How does a small protein hold on to a surface where oily side chains lie among charged ones and helices give way to loops? Covering the oily groups can pay, but any polar group buried along the way needs a partner to replace the water it loses. The target posing this problem is a DUF1844 domain-containing protein from Acidobacteriota, possibly just one domain of it.

Target sequence: MPPLPPATFEYLALSLRLQAEMQLGLYTGKEEGSVPPDLKGARQTIDLLGVLQEKTRGNLSLEEQRLLDNSLTELRFRYVQAAEKVNKKP

Starting design, a 91-residue minibinder: SSMEKYLDRFSDEELIGFVYFNMAPLKKILKSKGIPVDESMGPEGMVELLRKKPSLKNYQIGNVVLHLLVRYFERKGDEEKARIAREILEN

Backbone model:
Amino acid sequence: MPPLPPATFEYLALSLRLQAEMQLGLYTGKEEGSVPPDLKGARQTIDLLGVLQEKTRGNLSLEEQRLLDNSLTELRFRYVQAAEKVNKKP
Amino acid sequence: SSMEKYLDRFSDEELIGFVYFNMAPLKKILKSKGIPVDESMGPEGMVELLRKKPSLKNYQIGNVVLHLLVRYFERKGDEEKARIAREILEN
Repeated sequence: MPPLPPATFEYLALSLRLQAEMQLGLYTGKEEGSVPPDLKGARQTIDLLGVLQEKTRGNLSLEEQRLLDNSLTELRFRYVQAAEKVNKKP
Repeated sequence: SSMEKYLDRFSDEELIGFVYFNMAPLKKILKSKGIPVDESMGPEGMVELLRKKPSLKNYQIGNVVLHLLVRYFERKGDEEKARIAREILEN
């Protein structure tokens, strides 16, 4: 039986952050023609983190809040960067 | 880089769970491409599969799984398999 991860807020938030980073193409291979970013999926994952931020307002430890806030800030910035690269390709 | 920073925050239980969680969609993609995959395959089998088919690292999920396998085997003390995973990522 495969092991189950512990049910902590940090695990949930980090898992969603890593999923969004993958969808944005931040873990592509070295070769040209790597899989293009999944911008639609990335936006959905980022929006889910936003829902978590709203629904947990006032109920997180300082470290949990920092993780969530920093993740959303970085992911939204990376989303814009990824969207710009896709739109600028000939 | 960003993934590596956050993997260091995972406990051993969180890391192994995250490895299995991400292996599942990779197995599904491999099957959809006609590559035979043992459903019960663990991290050891996965690193050997990726060693035999290194172009799989060019898929996002393949690249992610390799990063996870490096950290998993490092923490387990299996330097041979950690080295194999690192070599696939770097080549």

All structures and effects on binding here are a model's educated guesses, and none has been measured. Each edit is made to the best design so far and judged against it. The starting design has no reliable placement on the target, so its contacts are unknown.

What happens when M3F replaces the binder's flexible Met3, in its first helix, with an aromatic ring?

Prediction: The edit is harmful in the model. Neither version docks convincingly, so no contact explains why.

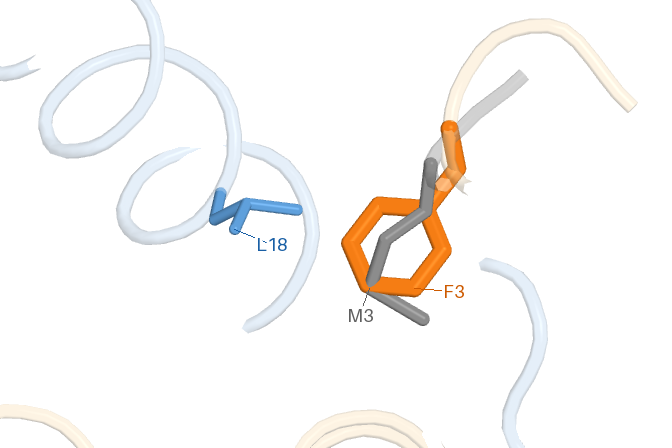
M3F near target Leu18, with the old side chain gray, the new one orange and target residues blue, as in all close-ups. Each close-up shows one of several predicted models, with close polar atoms joined by dashes; some don't hold up in repeat predictions, and the text doesn't count them.

How does the starting design respond to I16E, which puts a charge in place of oily Ile16 in its second helix?

Prediction: This is a poorer predicted binder. Glutamate might disturb the binder's own packing, but the complex remains too uncertain to tell.

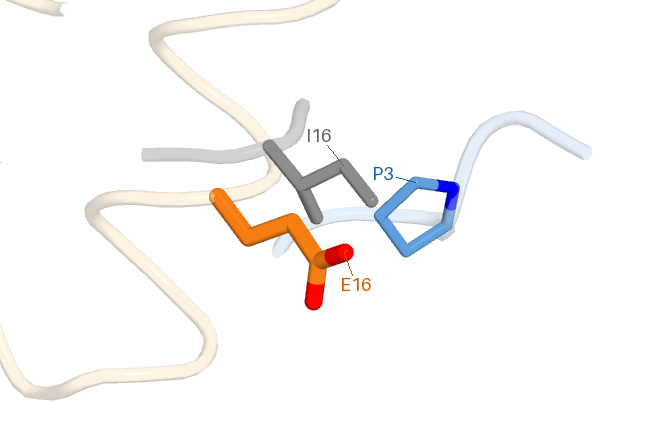
I16E near target Pro3.

What about Q60E, which turns the amide of Gln60, in the binder's fifth helix, into an acid?

Prediction: The edit is predicted to be harmless, though it brings no gain and is not kept. With both versions lacking a clear position on the target, this says little about the residue's role.

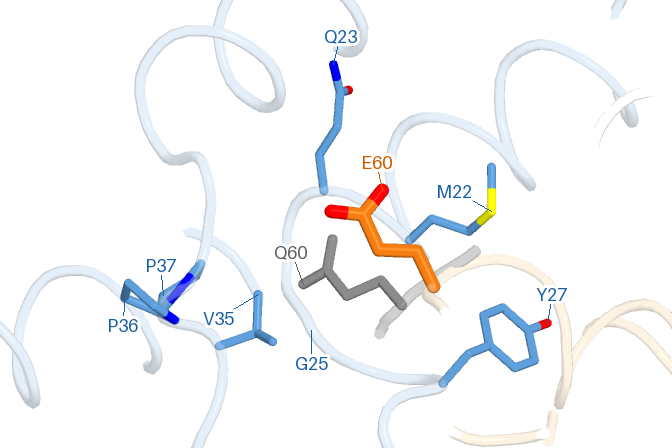
Q60E near target Met22, Gly25 and Tyr27.

What does S2L do, swapping small, polar Ser2 at the binder's N-terminus for leucine?

Prediction: It is predicted to be harmful. The binder's placement stays unresolved, as does the reason.

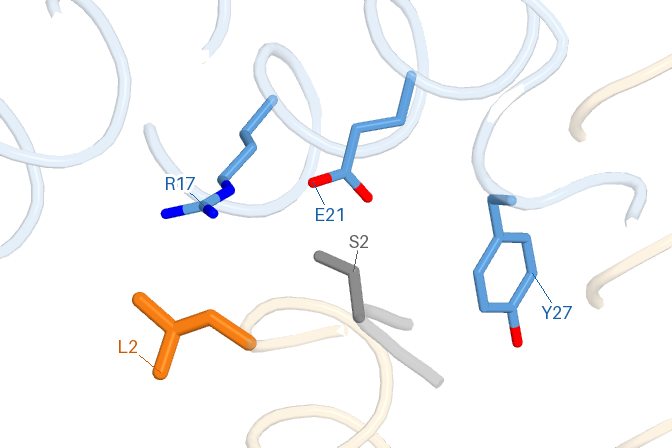
S2L near target Arg17, Glu21 and Tyr27.

What follows from H67R, which exchanges His67 in the binder's fifth helix for a longer, positively charged side chain?

Prediction: The edit is predicted to stabilize the complex, and it is carried forward. The binder now takes a definite position, with Arg67 against the target's loop residue Tyr27. Arginine's reach and flat tip probably suit that aromatic ring.

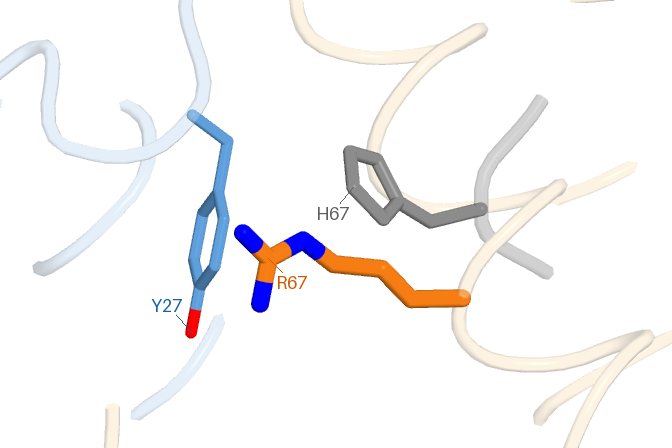
H67R beside target Tyr27.

Tyr20, in the binder's second helix, rests on the target's Pro2 and Pro3. What is the effect of Y20N?

Prediction: The result is a far poorer predicted binder, with no dependable docking. Aromatic rings stack well against proline, and small, polar asparagine likely cannot supply that surface.

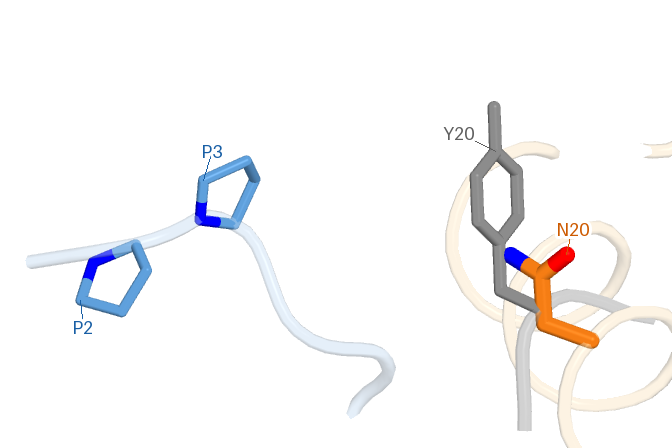
Y20N with target Pro2 and Pro3.

Nearby, the binder's Phe18 nestles among the target's Tyr11, Leu14, Ser15 and Leu18. How does F18Y, which adds a hydroxyl, fare?

Prediction: It is predicted to destabilize the complex, whose arrangement becomes uncertain again. The hydroxyl may find neither room nor a partner in this largely oily spot.

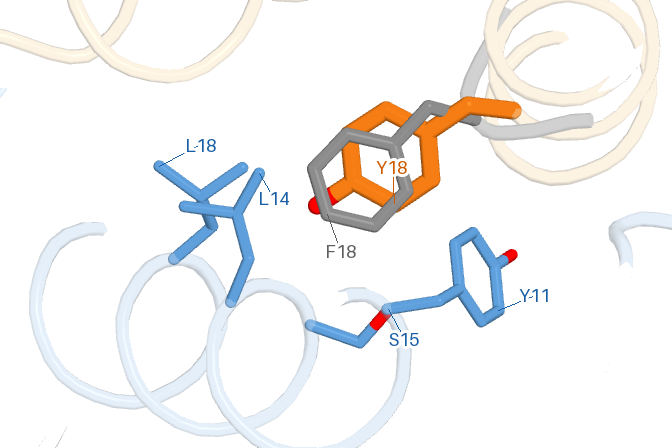
F18Y with target Tyr11, Leu14, Ser15 and Leu18.

Tyr6, in the binder's first helix, lies against the target's Leu14, Arg17 and Leu67 and hydrogen bonds to its Asn70. What comes of Y6K?

Prediction: The edit is predicted to be very harmful, leaving no trustworthy binding mode. Lysine has no ring to cover the leucines, and its charge may clash with the target's Arg17.

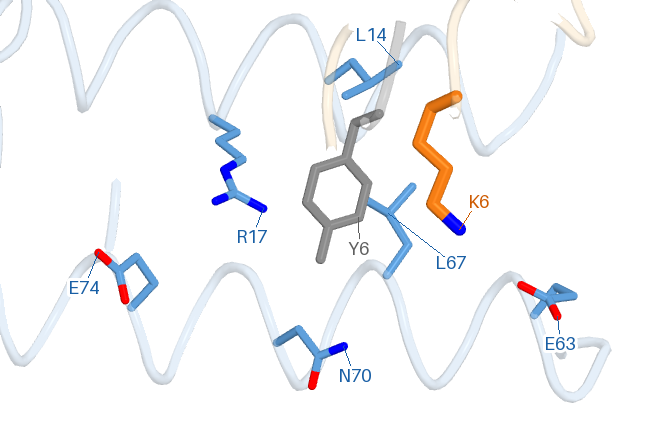
Y6K with target Leu14, Arg17, Leu67 and Asn70.

Glu14, in the binder's second helix, touches the target's Pro6 and hydrogen bonds to its Thr8, while sitting near the like charge of its Glu10. What does the shorter, neutral side chain of E14S bring?

Prediction: The complex is predicted to be greatly destabilized and loses its defined arrangement. Serine is probably too short to reach the target's Pro6 and Thr8, a loss that seems to outweigh any relief from repulsion.

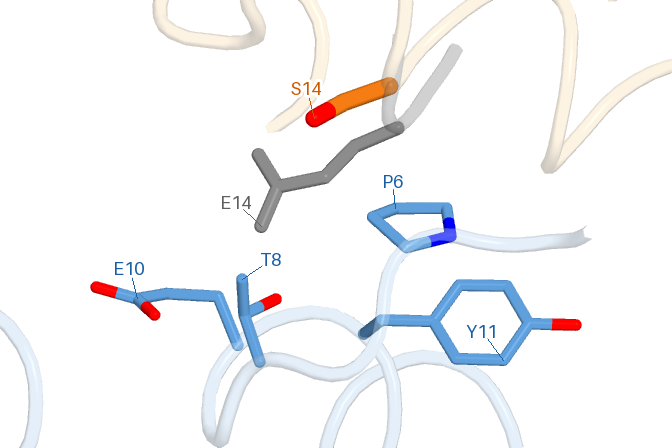
E14S with target Pro6, Thr8 and Glu10.

With Arg67 present, the binder's Met3 touches the target's Tyr27. What does M3F do in this setting?

Prediction: It gives a much better predicted binder and becomes part of the best design so far. Phe3 meets the target's Leu14 and Leu18 as well as Tyr27, and its backbone hydrogen bonds to the target's Glu21. Elsewhere, the binder's Arg9 and Glu14 now touch the target's Glu63 and Thr8 respectively, and the binder's Gly17 gains a backbone hydrogen bond with the target's Tyr11.

The ring appears to fill an oily patch that methionine only skirts. Since the same edit is predicted to harm the starting design, its value depends on Arg67, perhaps because the binder must first be positioned.

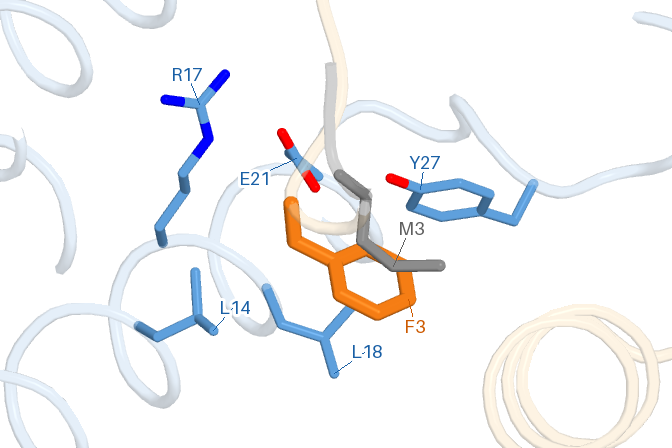
M3F with target Leu14, Leu18, Glu21 and Tyr27.

The binder's Ile16 now leans on the target's Pro3. How does I16E turn out here?

Prediction: It is predicted to be severely harmful, and the docking becomes unreliable. Glutamate fares poorly in both settings, suggesting that this position needs a nonpolar side chain, whether for the proline or for the binder's own fold.

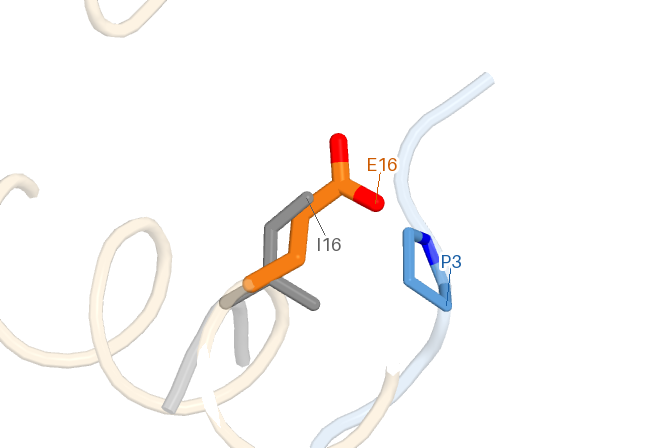
I16E beside target Pro3.

The binder's Gln60 hydrogen bonds to the backbone of the target's Met22, Leu26 and Tyr27, and fits against Met22, Gly25 and Tyr27. What changes with Q60T?

Prediction: The edit is predicted to destabilize the complex sharply. Thr60 keeps only the contact with the target's Met22, presumably being too short to reach the loop backbone. The binder's first helix suffers too: Phe3 loses its backbone bond to the target's Glu21, Lys5 its salt bridge to the target's Glu74, and Tyr6 its packing against the target's Arg17. The earlier neutral result for glutamate, from an undocked design, cannot show whether length alone would suffice.

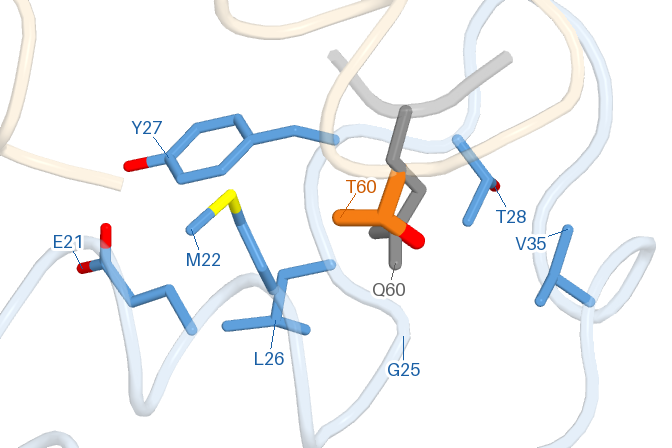
Q60T with target Met22, Gly25, Leu26 and Tyr27.

One helical turn along, the binder's Val64 sits among the target's Leu18, Met22 and Tyr27. What is the outcome of the larger ring in V64Y?

Prediction: This is a much poorer predicted binder, without a credible placement. Valine likely fills the available space already, so tyrosine would push the surfaces apart.

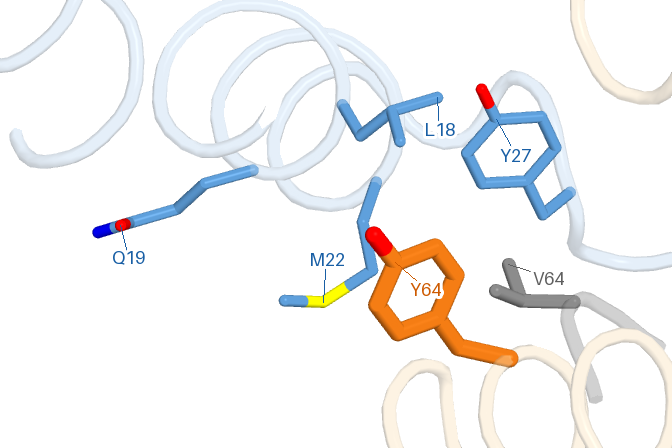
V64Y with target Leu18, Met22 and Tyr27.

The binder's Tyr6 still covers the target's Leu14, Arg17 and Leu67, and now hydrogen bonds to Arg17. What if Y6F removes just the hydroxyl?

Prediction: The edit is predicted to be highly harmful, and the model can no longer place the binder with assurance. A ring alone seems insufficient, which points to the hydroxyl's hydrogen bonding.

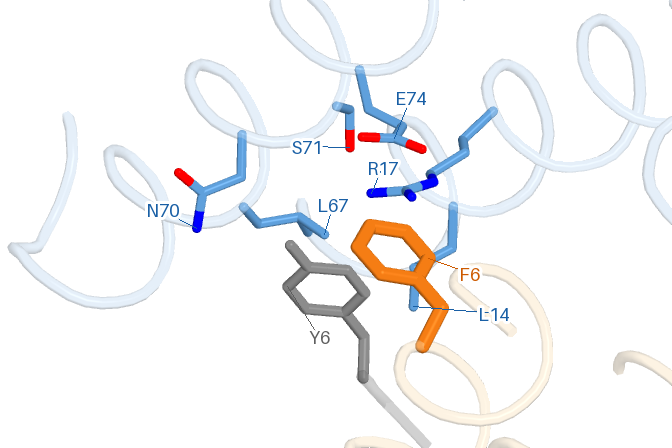
Y6F with target Leu14, Arg17, Leu67 and Asn70.

The binder's Phe18 retains its contacts with the target's Tyr11, Leu14, Ser15 and Leu18, plus a backbone hydrogen bond with Tyr11. Where does F18L, smaller but still oily, lead?

Prediction: It is predicted to destabilize the complex greatly, leaving its geometry in doubt. Taken with the tyrosine result, this suggests a site matched to the size and shape of a plain phenyl ring.

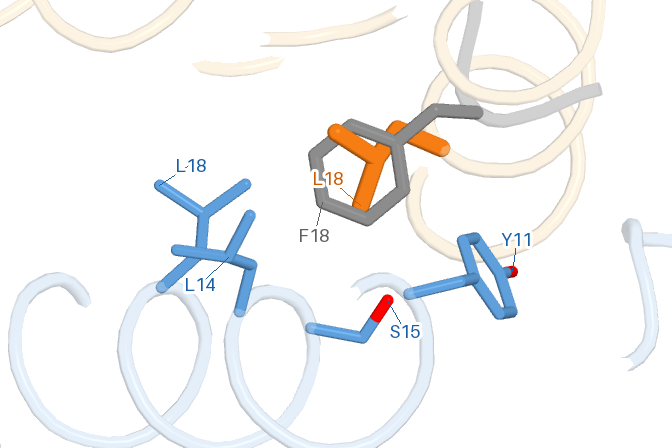
F18L with target Tyr11, Leu14, Ser15 and Leu18.

What happens when Y6A trims the binder's Tyr6, with its contacts to the target's Leu14, Arg17 and Leu67, down to a methyl group?

Prediction: A far poorer predicted binder results, with no settled position. Lysine, phenylalanine and alanine all fall short, probably because none offers both the ring and the hydroxyl.

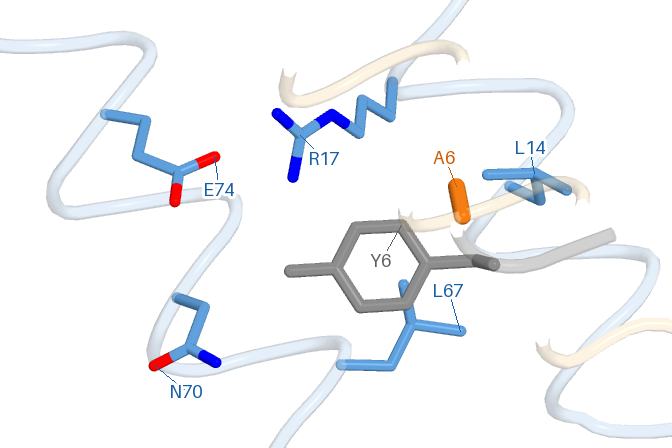
Y6A with target Leu14, Arg17, Leu67 and Asn70.

Phe21, in the binder's second helix, only grazes the target's Tyr11. What does the polar amide of F21Q do there?

Prediction: The edit is predicted to be helpful, and it is kept. Gln21 lies against the target's Tyr11 and hydrogen bonds to both Tyr11 and Ser15, although the binder's Glu14 loses its packing against the target's Thr8. An amide that pairs with these polar residues seems more useful than a ring with little to cover.

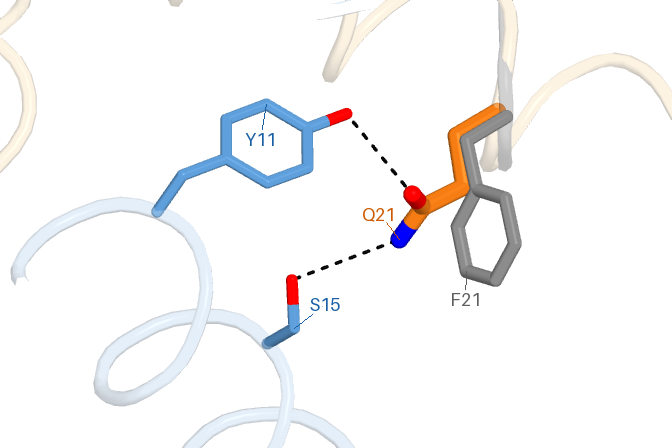
F21Q with target Tyr11 and Ser15.

Lys28, farther along the same binder helix, makes no lasting contact with the target. How does K28P affect the design?

Prediction: It is predicted to be very harmful, and the docking turns uncertain. Contacts do not explain this. Proline lacks the backbone NH that a helix needs, so it may distort the helix carrying Glu14, Phe18 and Gln21.

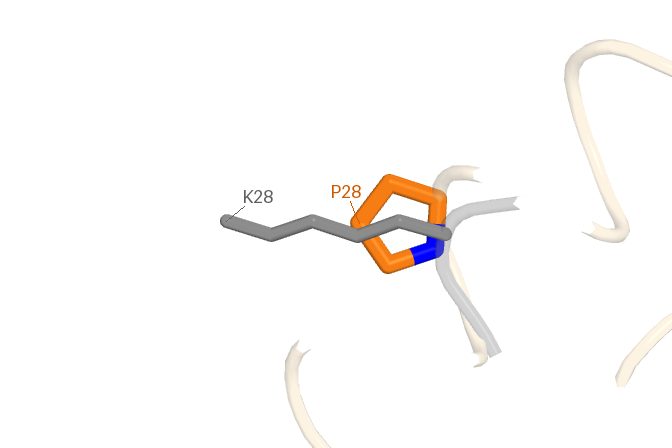
K28P, with no target residue close enough to be drawn.

The best design overall combines H67R, M3F and F21Q. It is a far better predicted binder than the start, and its interface is modelled with confidence.

Final sequence: SSFEKYLDRFSDEELIGFVYQNMAPLKKILKSKGIPVDESMGPEGMVELLRKKPSLKNYQIGNVVLRLLVRYFERKGDEEKARIAREILEN

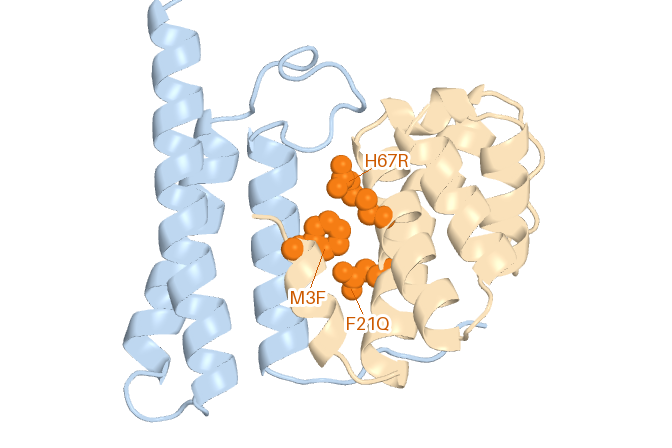
The whole final complex, with the target pale blue, the binder pale orange and the side chains that differ from the start as orange spheres.

What, then, does this target want? The predictions favor close coverage of its helical Leu14, Leu18 and Met22, using phenylalanine at binder positions 3 and 18 and a compact valine at 64. At the target's Tyr27 loop, they favor Arg67 against the ring and Gln60 reaching the backbone. Phe3 shows its predicted benefit only with Arg67 in place.

Around this core, the predictions favor binder side chains that both pack and hydrogen bond: Tyr6 by the target's Arg17 and Asn70, Glu14 by its Pro6 and Thr8, and Gln21 by its Tyr11 and Ser15. The target's N-terminal prolines appear to suit the binder's aromatic Tyr20 and nonpolar Ile16. The predictions argue against shortening residues 14, 20 or 60, replacing Tyr6 or Phe18 even with close relatives, adding bulk at 64 or an acid at 16, and putting proline into the binder's second helix, even at a position clear of the target.